Mutations in a minibinder designed against a clostridial phosphoesterase

An arginine on a helix of the target, a phosphoesterase from Clostridia, stood beside a hydrophobic patch, offering both a positive charge for salt bridges and a long aliphatic stem for packing. An 81-residue minibinder was modelled against this site.

Target sequence: MRILVVSDTHGDLRSLIKAVDAQRKAEIIVHCGDGEEQQRFLKDNYKDKMIVAVRGNCDWNSFFPSKEIFKACGKTIFVTHGHLYDAKSGLYRITSAAREAGADILLFGHTHMPLTLYEDGLYIMNPGSCHGYYASYGIIDITDKGEIVTNTVALK

Starting binder sequence: MKLVEIYRIQFEILDMIEEKLGIEIDSAGTHSESFEGYLAKLREIFSDYGVDLDDDEEVKEYIKEKFGEEAYEKLKILEEN

This is the structural model for those sequences.
Amino acid sequence: MRILVVSDTHGDLRSLIKAVDAQRKAEIIVHCGDGEEQQRFLKDNYKDKMIVAVRGNCDWNSFFPSKEIFKACGKTIFVTHGHLYDAKSGLYRITSAAREAGADILLFGHTHMPLTLYEDGLYIMNPGSCHGYYASYGIIDITDKGEIVTNTVALK
Amino acid sequence: MKLVEIYRIQFEILDMIEEKLGIEIDSAGTHSESFEGYLAKLREIFSDYGVDLDDDEEVKEYIKEKFGEEAYEKLKILEEN
Repeated sequence: MRILVVSDTHGDLRSLIKAVDAQRKAEIIVHCGDGEEQQRFLKDNYKDKMIVAVRGNCDWNSFFPSKEIFKACGKTIFVTHGHLYDAKSGLYRITSAAREAGADILLFGHTHMPLTLYEDGLYIMNPGSCHGYYASYGIIDITDKGEIVTNTVALK
Repeated sequence: MKLVEIYRIQFEILDMIEEKLGIEIDSAGTHSESFEGYLAKLREIFSDYGVDLDDDEEVKEYIKEKFGEEAYEKLKILEEN
């Protein structure tokens, strides 16, 4: 199974479509916030995929939740933007919340900084910002044996 | 044609323009649901870079002459949407 992870699209539908086109086989698309218009576009135009979306600090009047927890291939995935956990100041609060929820994978945004970490049983990813010159996205592969592989990809 | 396919083609043409001219076009507001709206966006982009085109036919010709047959064929696909 492959999961496409995007965040912080900030109106850049062009970069979003490029990311999805590059990862057409992904069955799940996660949007980690700051792109409500792009989150709605995903739900309206990719109905054959599971779309998971959370609101960010720039998403005024969004009906998307601030957090989503879901399962894929027996793995628990915790998704939040990160602004409610001060993610720009460090990862302690956001990782504590993910561990408390029993997550195997933490997905967040807000910092615009692509990141993959593994720490004490928790896979941590920020896909970076899917916007502008430095646009990026993330990929999660979960194998039939339950192995988790995380990567970030520059769009360029 | 579905909306995402229309926008994909529109953005592919923008990619060709960026590559040929060596520029970066701001992606916000560079797409349109209508063909006439998209040509208007292209005309604005070209005007911002010093190329003033008088009408939609001049835009089509400019695309063909400056960016080649591949870009022009994509534009024709949009016209026929």

All structures and effects on binding came from computation, not experiment.

At the start, that arginine, Arg14, paired with Asp15 and Glu18 on the binder's first helix and touched its Phe11 and Ser27. The binder's Val4, Tyr7 and Phe11 covered the patch formed by target Leu13, Ile17, Phe41 and Tyr46. Each round mutated the running best binder and was judged against it, and mutations were carried forward only where stated.

Round 1 combined Phe11→Glu with Glu18→Gln, and the variant was expected to be a far weaker binder. Phe11 had rested against target Leu13, Arg14 and Ile17, while Glu18 paired with Arg14. No reliable complex was predicted, plausibly because a carboxylate faced hydrophobic side chains just as a salt bridge was removed.

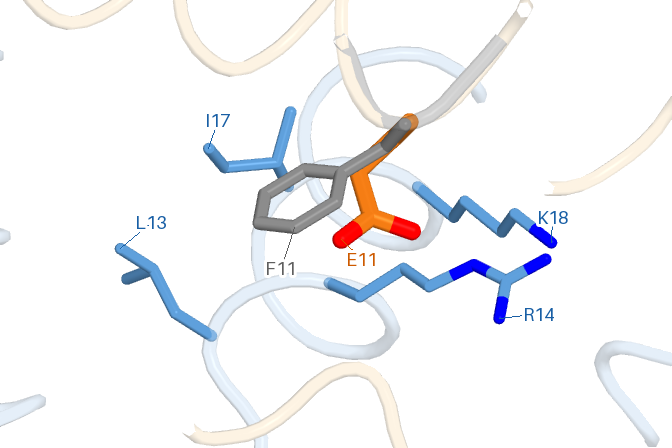
Phe11→Glu near target Leu13, Arg14 and Ile17, with the old side chain gray, the new one orange and target residues blue. Throughout, dashed lines are the polar contacts of just the one model drawn; the text counts only contacts that most of the models share.

In round 2, Ile6→Lys and His31→Asn gave what was expected to be a stronger binder. Position 6 had no consistent target contact before or after. In a binder loop, His31 had leaned on target Leu13, which the smaller asparagine only grazed, and Val4 lost contact with target Ile17. These contacts did not explain the gain. Both mutations entered the running best.

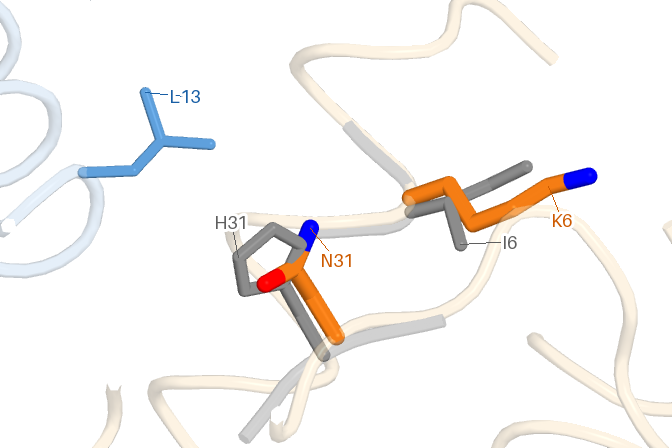
His31→Asn and Ile6→Lys, with target Leu13.

Round 3 introduced Glu18→Gln and Glu24→Tyr, leaving expected binding about the same. Gln18 replaced the salt bridge to target Arg14 with a hydrogen bond, while Tyr24 kept the contact with target Tyr133 and added Gly132. Extra packing may have offset the lost charge pairing, or neither change mattered much.

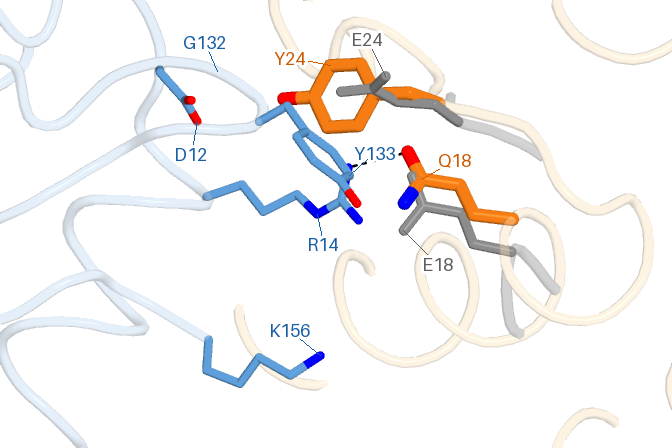
Glu24→Tyr and Glu18→Gln, with target Arg14, Gly132 and Tyr133.

With Val4→Ser and Phe11→Tyr, the round 4 design was expected to be a weaker binder. Serine still met target Phe41 and Tyr46 but lost valine's contact with Asn45. Tyr11 kept target Arg14 and Ile17 but lost Leu13. Although the binder's Tyr7 gained target Ile17, two new hydroxyls probably suited this largely nonpolar surface poorly.

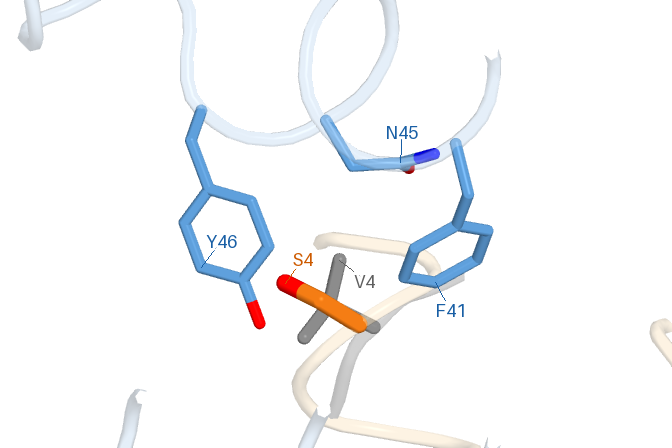
Val4→Ser beside target Phe41, Asn45 and Tyr46.

Round 5 tried Val4→Met and Tyr7→Met, yielding an expected far weaker binder. Val4 had nestled against target Phe41, Asn45 and Tyr46, and Tyr7 against Leu13 and Phe41. The variant could not be placed with confidence, suggesting that flexible methionines, although hydrophobic, did not reproduce the shape of a branched side chain and a flat ring.

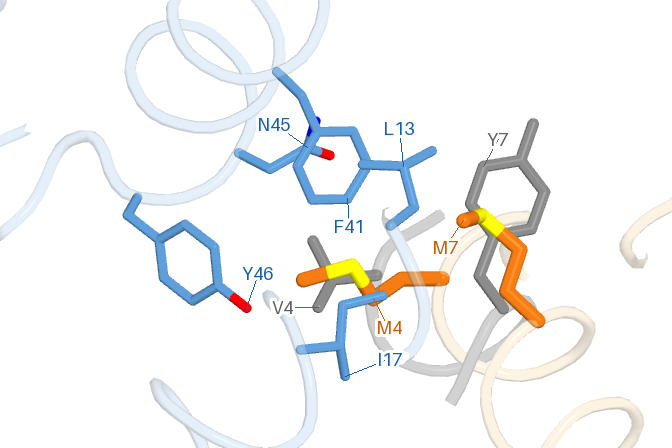
Val4→Met and Tyr7→Met, with target Leu13, Phe41 and Tyr46.

Arg8→Lys and Asp15→Pro, in round 6, were expected to make a much weaker binder. Arg8 had touched target Ile17 and paired with Asp21, while Asp15 bridged target Arg14 and Lys18. No dependable binding mode emerged. Lysine preserved the positive charge, whereas proline removed an acid and, lacking a backbone amide hydrogen, may have distorted the helix.

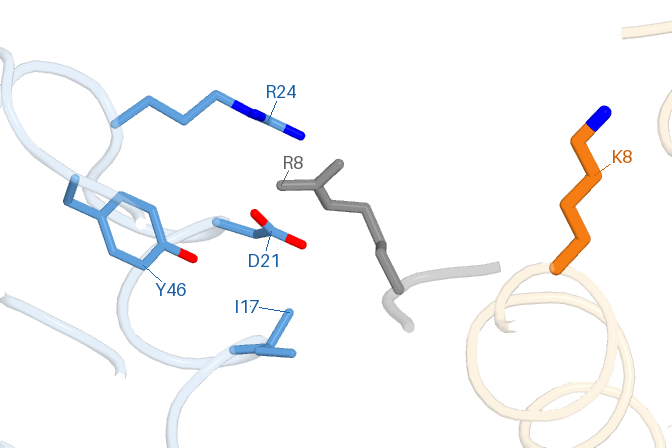
Arg8→Lys near target Ile17, Asp21 and Arg24.

Round 7 paired Arg8→Glu with Phe11→Asp, and a far weaker binder was expected. The variant found no convincing position on the target. Glu8 would probably repel target Asp21, the arginine's former partner, and Asp11 put a short, charged group where a ring had covered target Leu13 and Ile17.

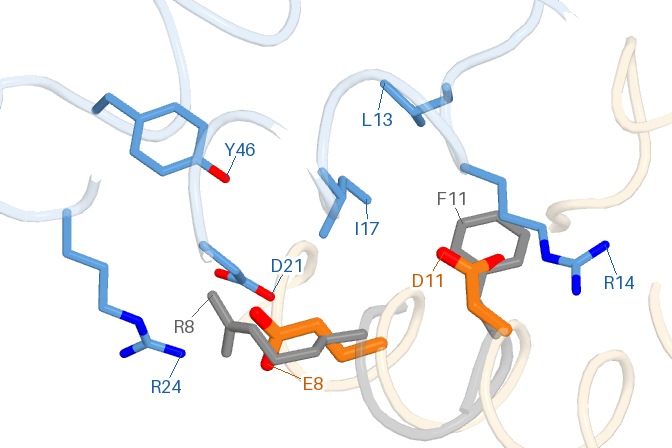
Arg8→Glu and Phe11→Asp, with target Leu13, Ile17 and Asp21.

Round 8 brought Met16→Ile and Ala28→Val, producing what was expected to be a far stronger binder. Neither residue at position 16 steadily touched the target, nor had Ala28, but Val28 settled against Gly11 and Asp12 in a target loop. Its two extra methyl groups plausibly filled space beside the glycine, although Ile16 could have helped indirectly. The binder's Arg8 lost its packing against target Asp21 but kept the salt bridge. Both mutations were carried forward.

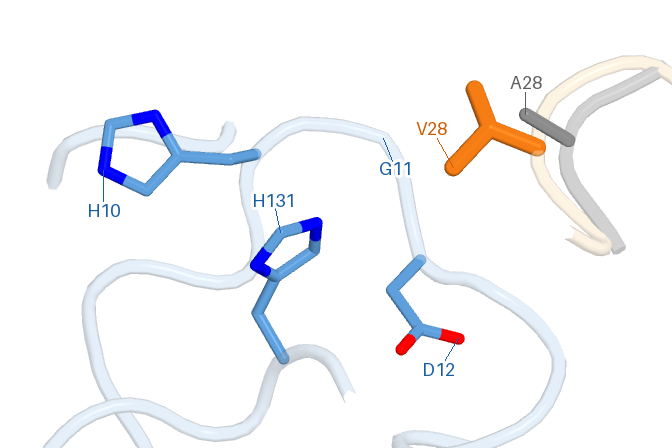
Ala28→Val beside target His10, Gly11, Asp12 and His131.

After Phe11→Tyr and Asp15→Trp in round 9, the design was expected to be a much weaker binder. Its placement became uncertain. Tryptophan could not replace aspartate's salt bridges to target Arg14 and Lys18, and the tyrosine hydroxyl may have disturbed the ring's fit against target Leu13 and Ile17.

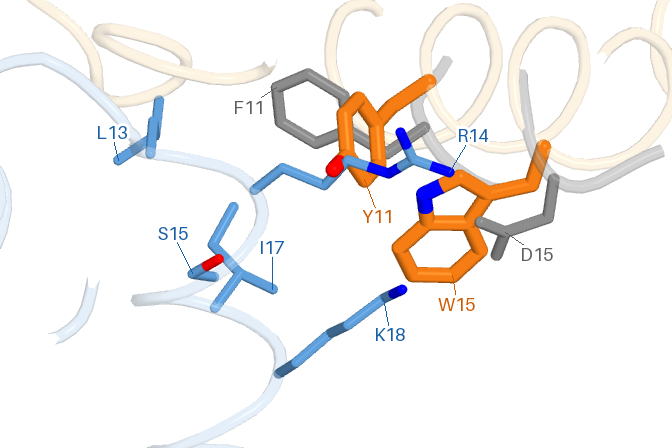
Phe11→Tyr and Asp15→Trp, with target Leu13, Arg14, Ile17 and Lys18.

Round 10 made Arg8→Lys and Glu18→Gly, for an expected far weaker binder. Lys8 kept the bridge to target Asp21 and touched Ile17, but lay near the target's like-charged Arg24. Gly18 lost the bridge to target Arg14. Elsewhere, Phe11 parted from target Leu13 and Ile17, and Asp15 from target Lys18. Glycine may have loosened the helix, or lysine shifted it.

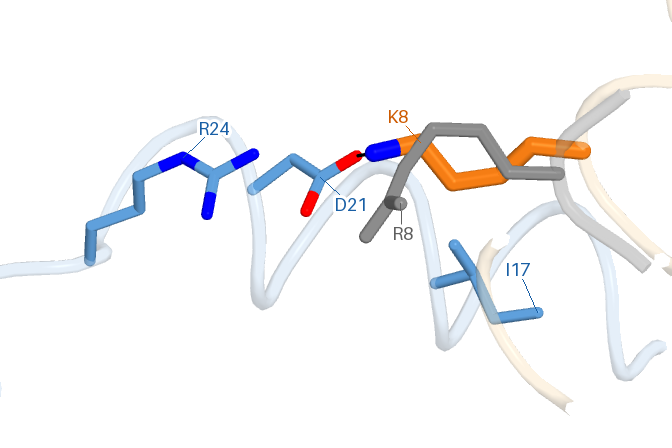
Arg8→Lys with target Ile17, Asp21 and Arg24.

In round 11, Val28→Ala with Asn81→Gln was expected to give a weaker binder. Alanine only brushed target Gly11, where valine had covered both Gly11 and Asp12. Position 81 made no steady contact in either form, so lost loop packing was the likelier cause.

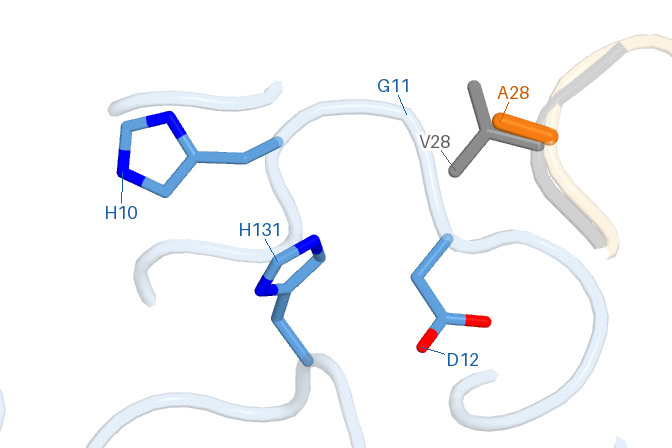
Val28→Ala near target Gly11 and Asp12.

The round 12 variant, carrying Glu18→Gln and Asn31→Glu, was expected to be a weaker binder. The salt bridge to target Arg14 again became a hydrogen bond, while Glu31 pressed against target Leu13, which asparagine had scarcely reached. Either the lost charge pair or a carboxylate beside leucine could have been responsible.

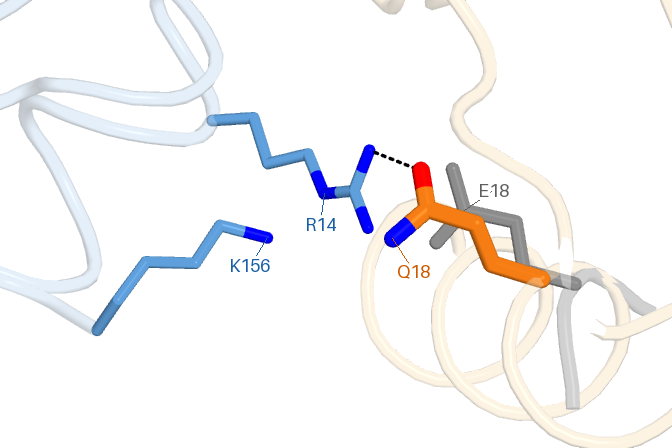
Glu18→Gln with target Arg14 and Lys156.

Phe11→His and Ser27→Gly followed in round 13, and the expectation was a far weaker binder. The smaller, more polar histidine retained target Arg14 but lost Leu13 and Ile17. Gly27 only skimmed target Gly11 through Arg14, where serine had rested on Arg14. Binder Tyr7 gained target Ile17 and binder Ile25 made a backbone hydrogen bond to Arg14, but binder Asp26 approached the like charge of target Asp12. Lost hydrophobic cover and repulsion probably outweighed the additions.

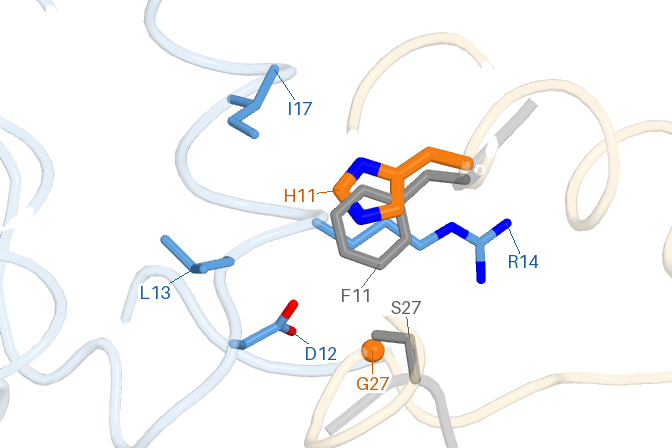
Phe11→His and Ser27→Gly, with target Asp12, Leu13, Arg14 and Ile17.

Round 14 tested Val28→Glu and Asn31→His, which were expected to yield a weaker binder. Glu28 made only glancing contact with target His10 and Gly11, giving up valine's packing, perhaps because an acid was unwelcome near target Asp12. His31 regained contact with target Leu13, and Arg8 its packing with target Asp21, without making up the difference.

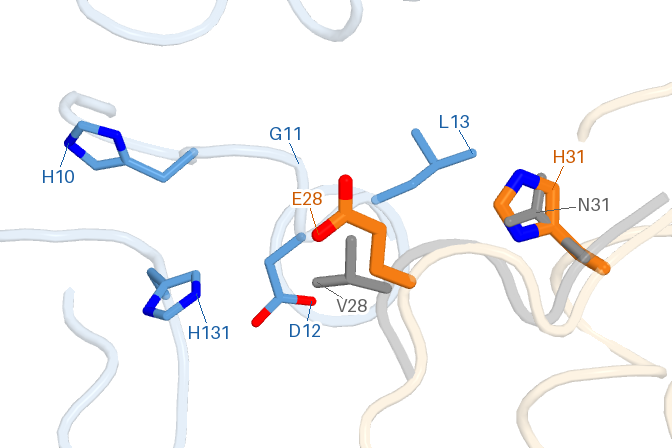
Val28→Glu and Asn31→His, with target His10, Gly11, Asp12 and Leu13.

With Asp15→Tyr and Glu24→Trp, round 15 produced an expected much weaker binder. Asp15 had paired with target Arg14 and Lys18, while Glu24 lay against target Tyr133 and paired with Lys156. No trustworthy complex remained, plausibly because bulky neutral rings replaced acids at two positively charged spots.

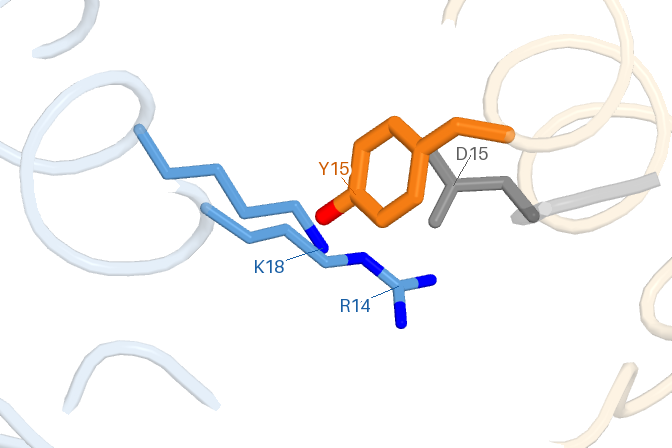
Asp15→Tyr beside target Arg14 and Lys18.

Round 16 joined Val4→Leu to Asp15→Trp, and the result was expected to be a far weaker binder. Its bound arrangement was unresolved. Tryptophan again removed the charge facing target Arg14 and Lys18, and leucine may have been too long for valine's place against target Phe41, Asn45 and Tyr46.

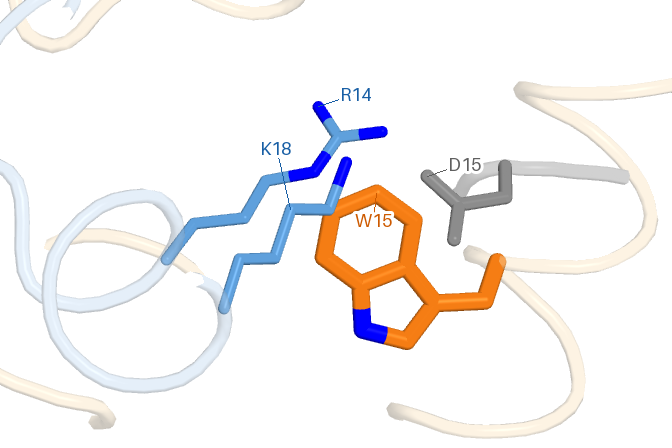
Asp15→Trp beside target Arg14 and Lys18.

In round 17, Tyr7→Arg and Leu14→Val made for an expected far weaker binder. Arg7 still reached target Leu13 but lost tyrosine's contact with Phe41. The binder's Val14 sat against target Arg14, which leucine had only grazed. Trading an aromatic contact for a charge on the hydrophobic patch probably hurt, though valine's lower helix propensity may have contributed.

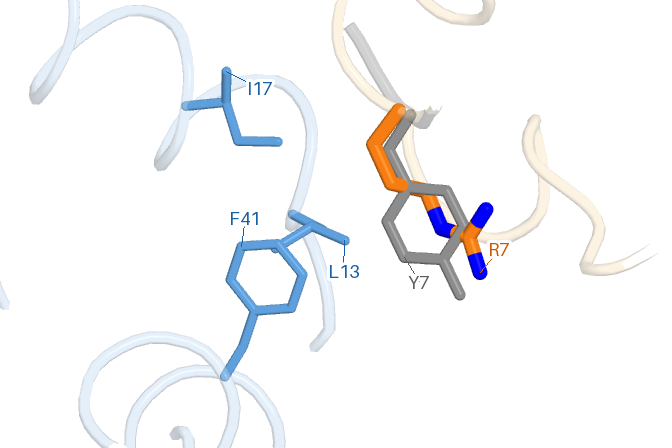
Tyr7→Arg near target Leu13, Ile17 and Phe41.

Val28→Ala and Phe46→Leu, in round 18, were expected to produce a weaker binder. Alanine kept none of valine's steady contact with target Gly11 and Asp12. Position 46, on the binder's second helix, had no consistent target contact with either side chain. Together with round 11, this pointed to valine's packing, although neither round changed it alone.

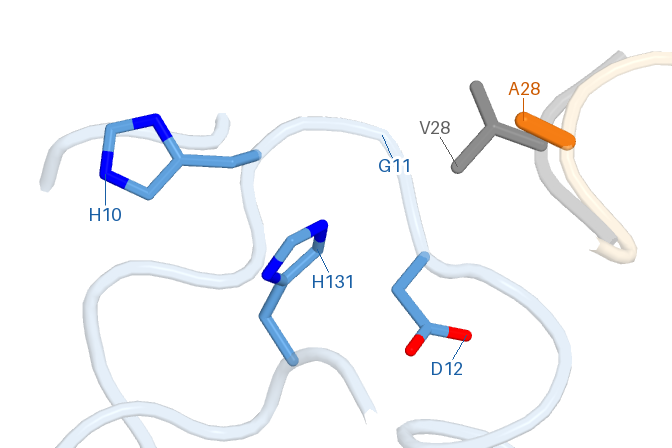
Val28→Ala with target His10, Gly11, Asp12 and His131.

Round 19 introduced Leu3→Trp and Ser27→Tyr, and a much weaker binder was expected. Leu3 had touched target Phe41, and Ser27 target Arg14. The variant could not be reliably positioned, perhaps because one or both large rings crowded places that smaller side chains had fitted.

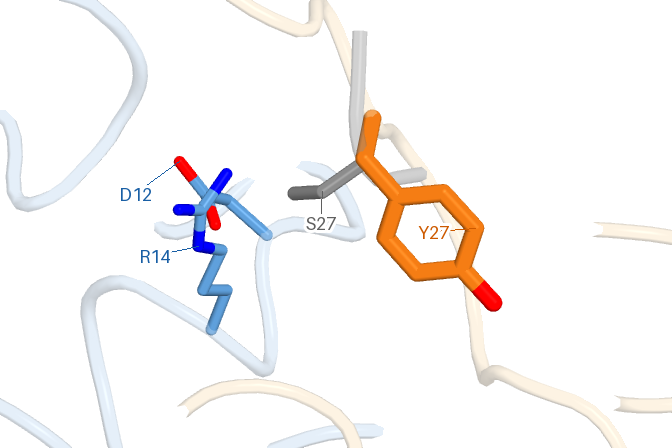
Ser27→Tyr near target Asp12 and Arg14.

The best design overall came from round 8 and carried Ile6→Lys, Met16→Ile, Ala28→Val and His31→Asn. It was expected to be a far stronger binder than the starting design, and its interface was predicted with confidence.

Final binder sequence: MKLVEKYRIQFEILDIIEEKLGIEIDSVGTNSESFEGYLAKLREIFSDYGVDLDDDEEVKEYIKEKFGEEAYEKLKILEEN

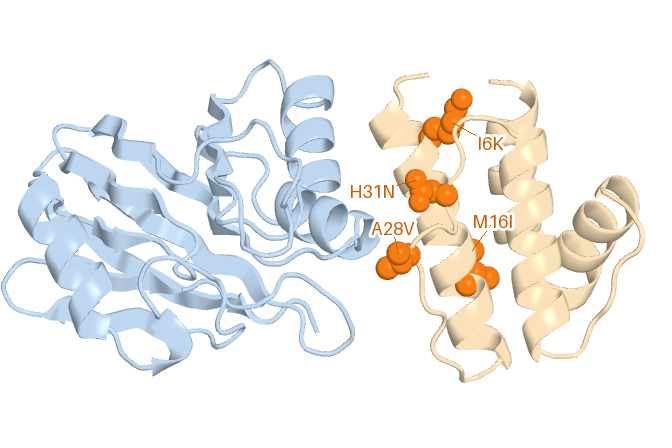
The final complex, with the target pale blue, the binder pale orange and side chains that differ from the start as orange spheres.

The predictions favored a binder helix with a closely fitted hydrophobic face: Leu3 and a compact Val4 against target Phe41, an aromatic Tyr7 spanning target Leu13 and Phe41, and Phe11 across target Leu13, Arg14 and Ile17. Around it they favored complementary charges, with Arg8 facing target Asp21, Asp15 facing target Arg14 and Lys18, and Glu18 facing Arg14, although Glu18 and Glu24 were once replaced together without evident cost. In the binder's loop, they favored a small Ser27 beside target Arg14 and a nonpolar Val28 against target Gly11 and Asp12.

Because mutations came in pairs, each positional preference remained an inference. On that basis, the predictions argued against polar or charged replacements on the hydrophobic face, longer side chains at position 4, loss of the acid at 15, proline or glycine within the helix, a bulky ring at 3 or 27, and alanine or glutamate at 28.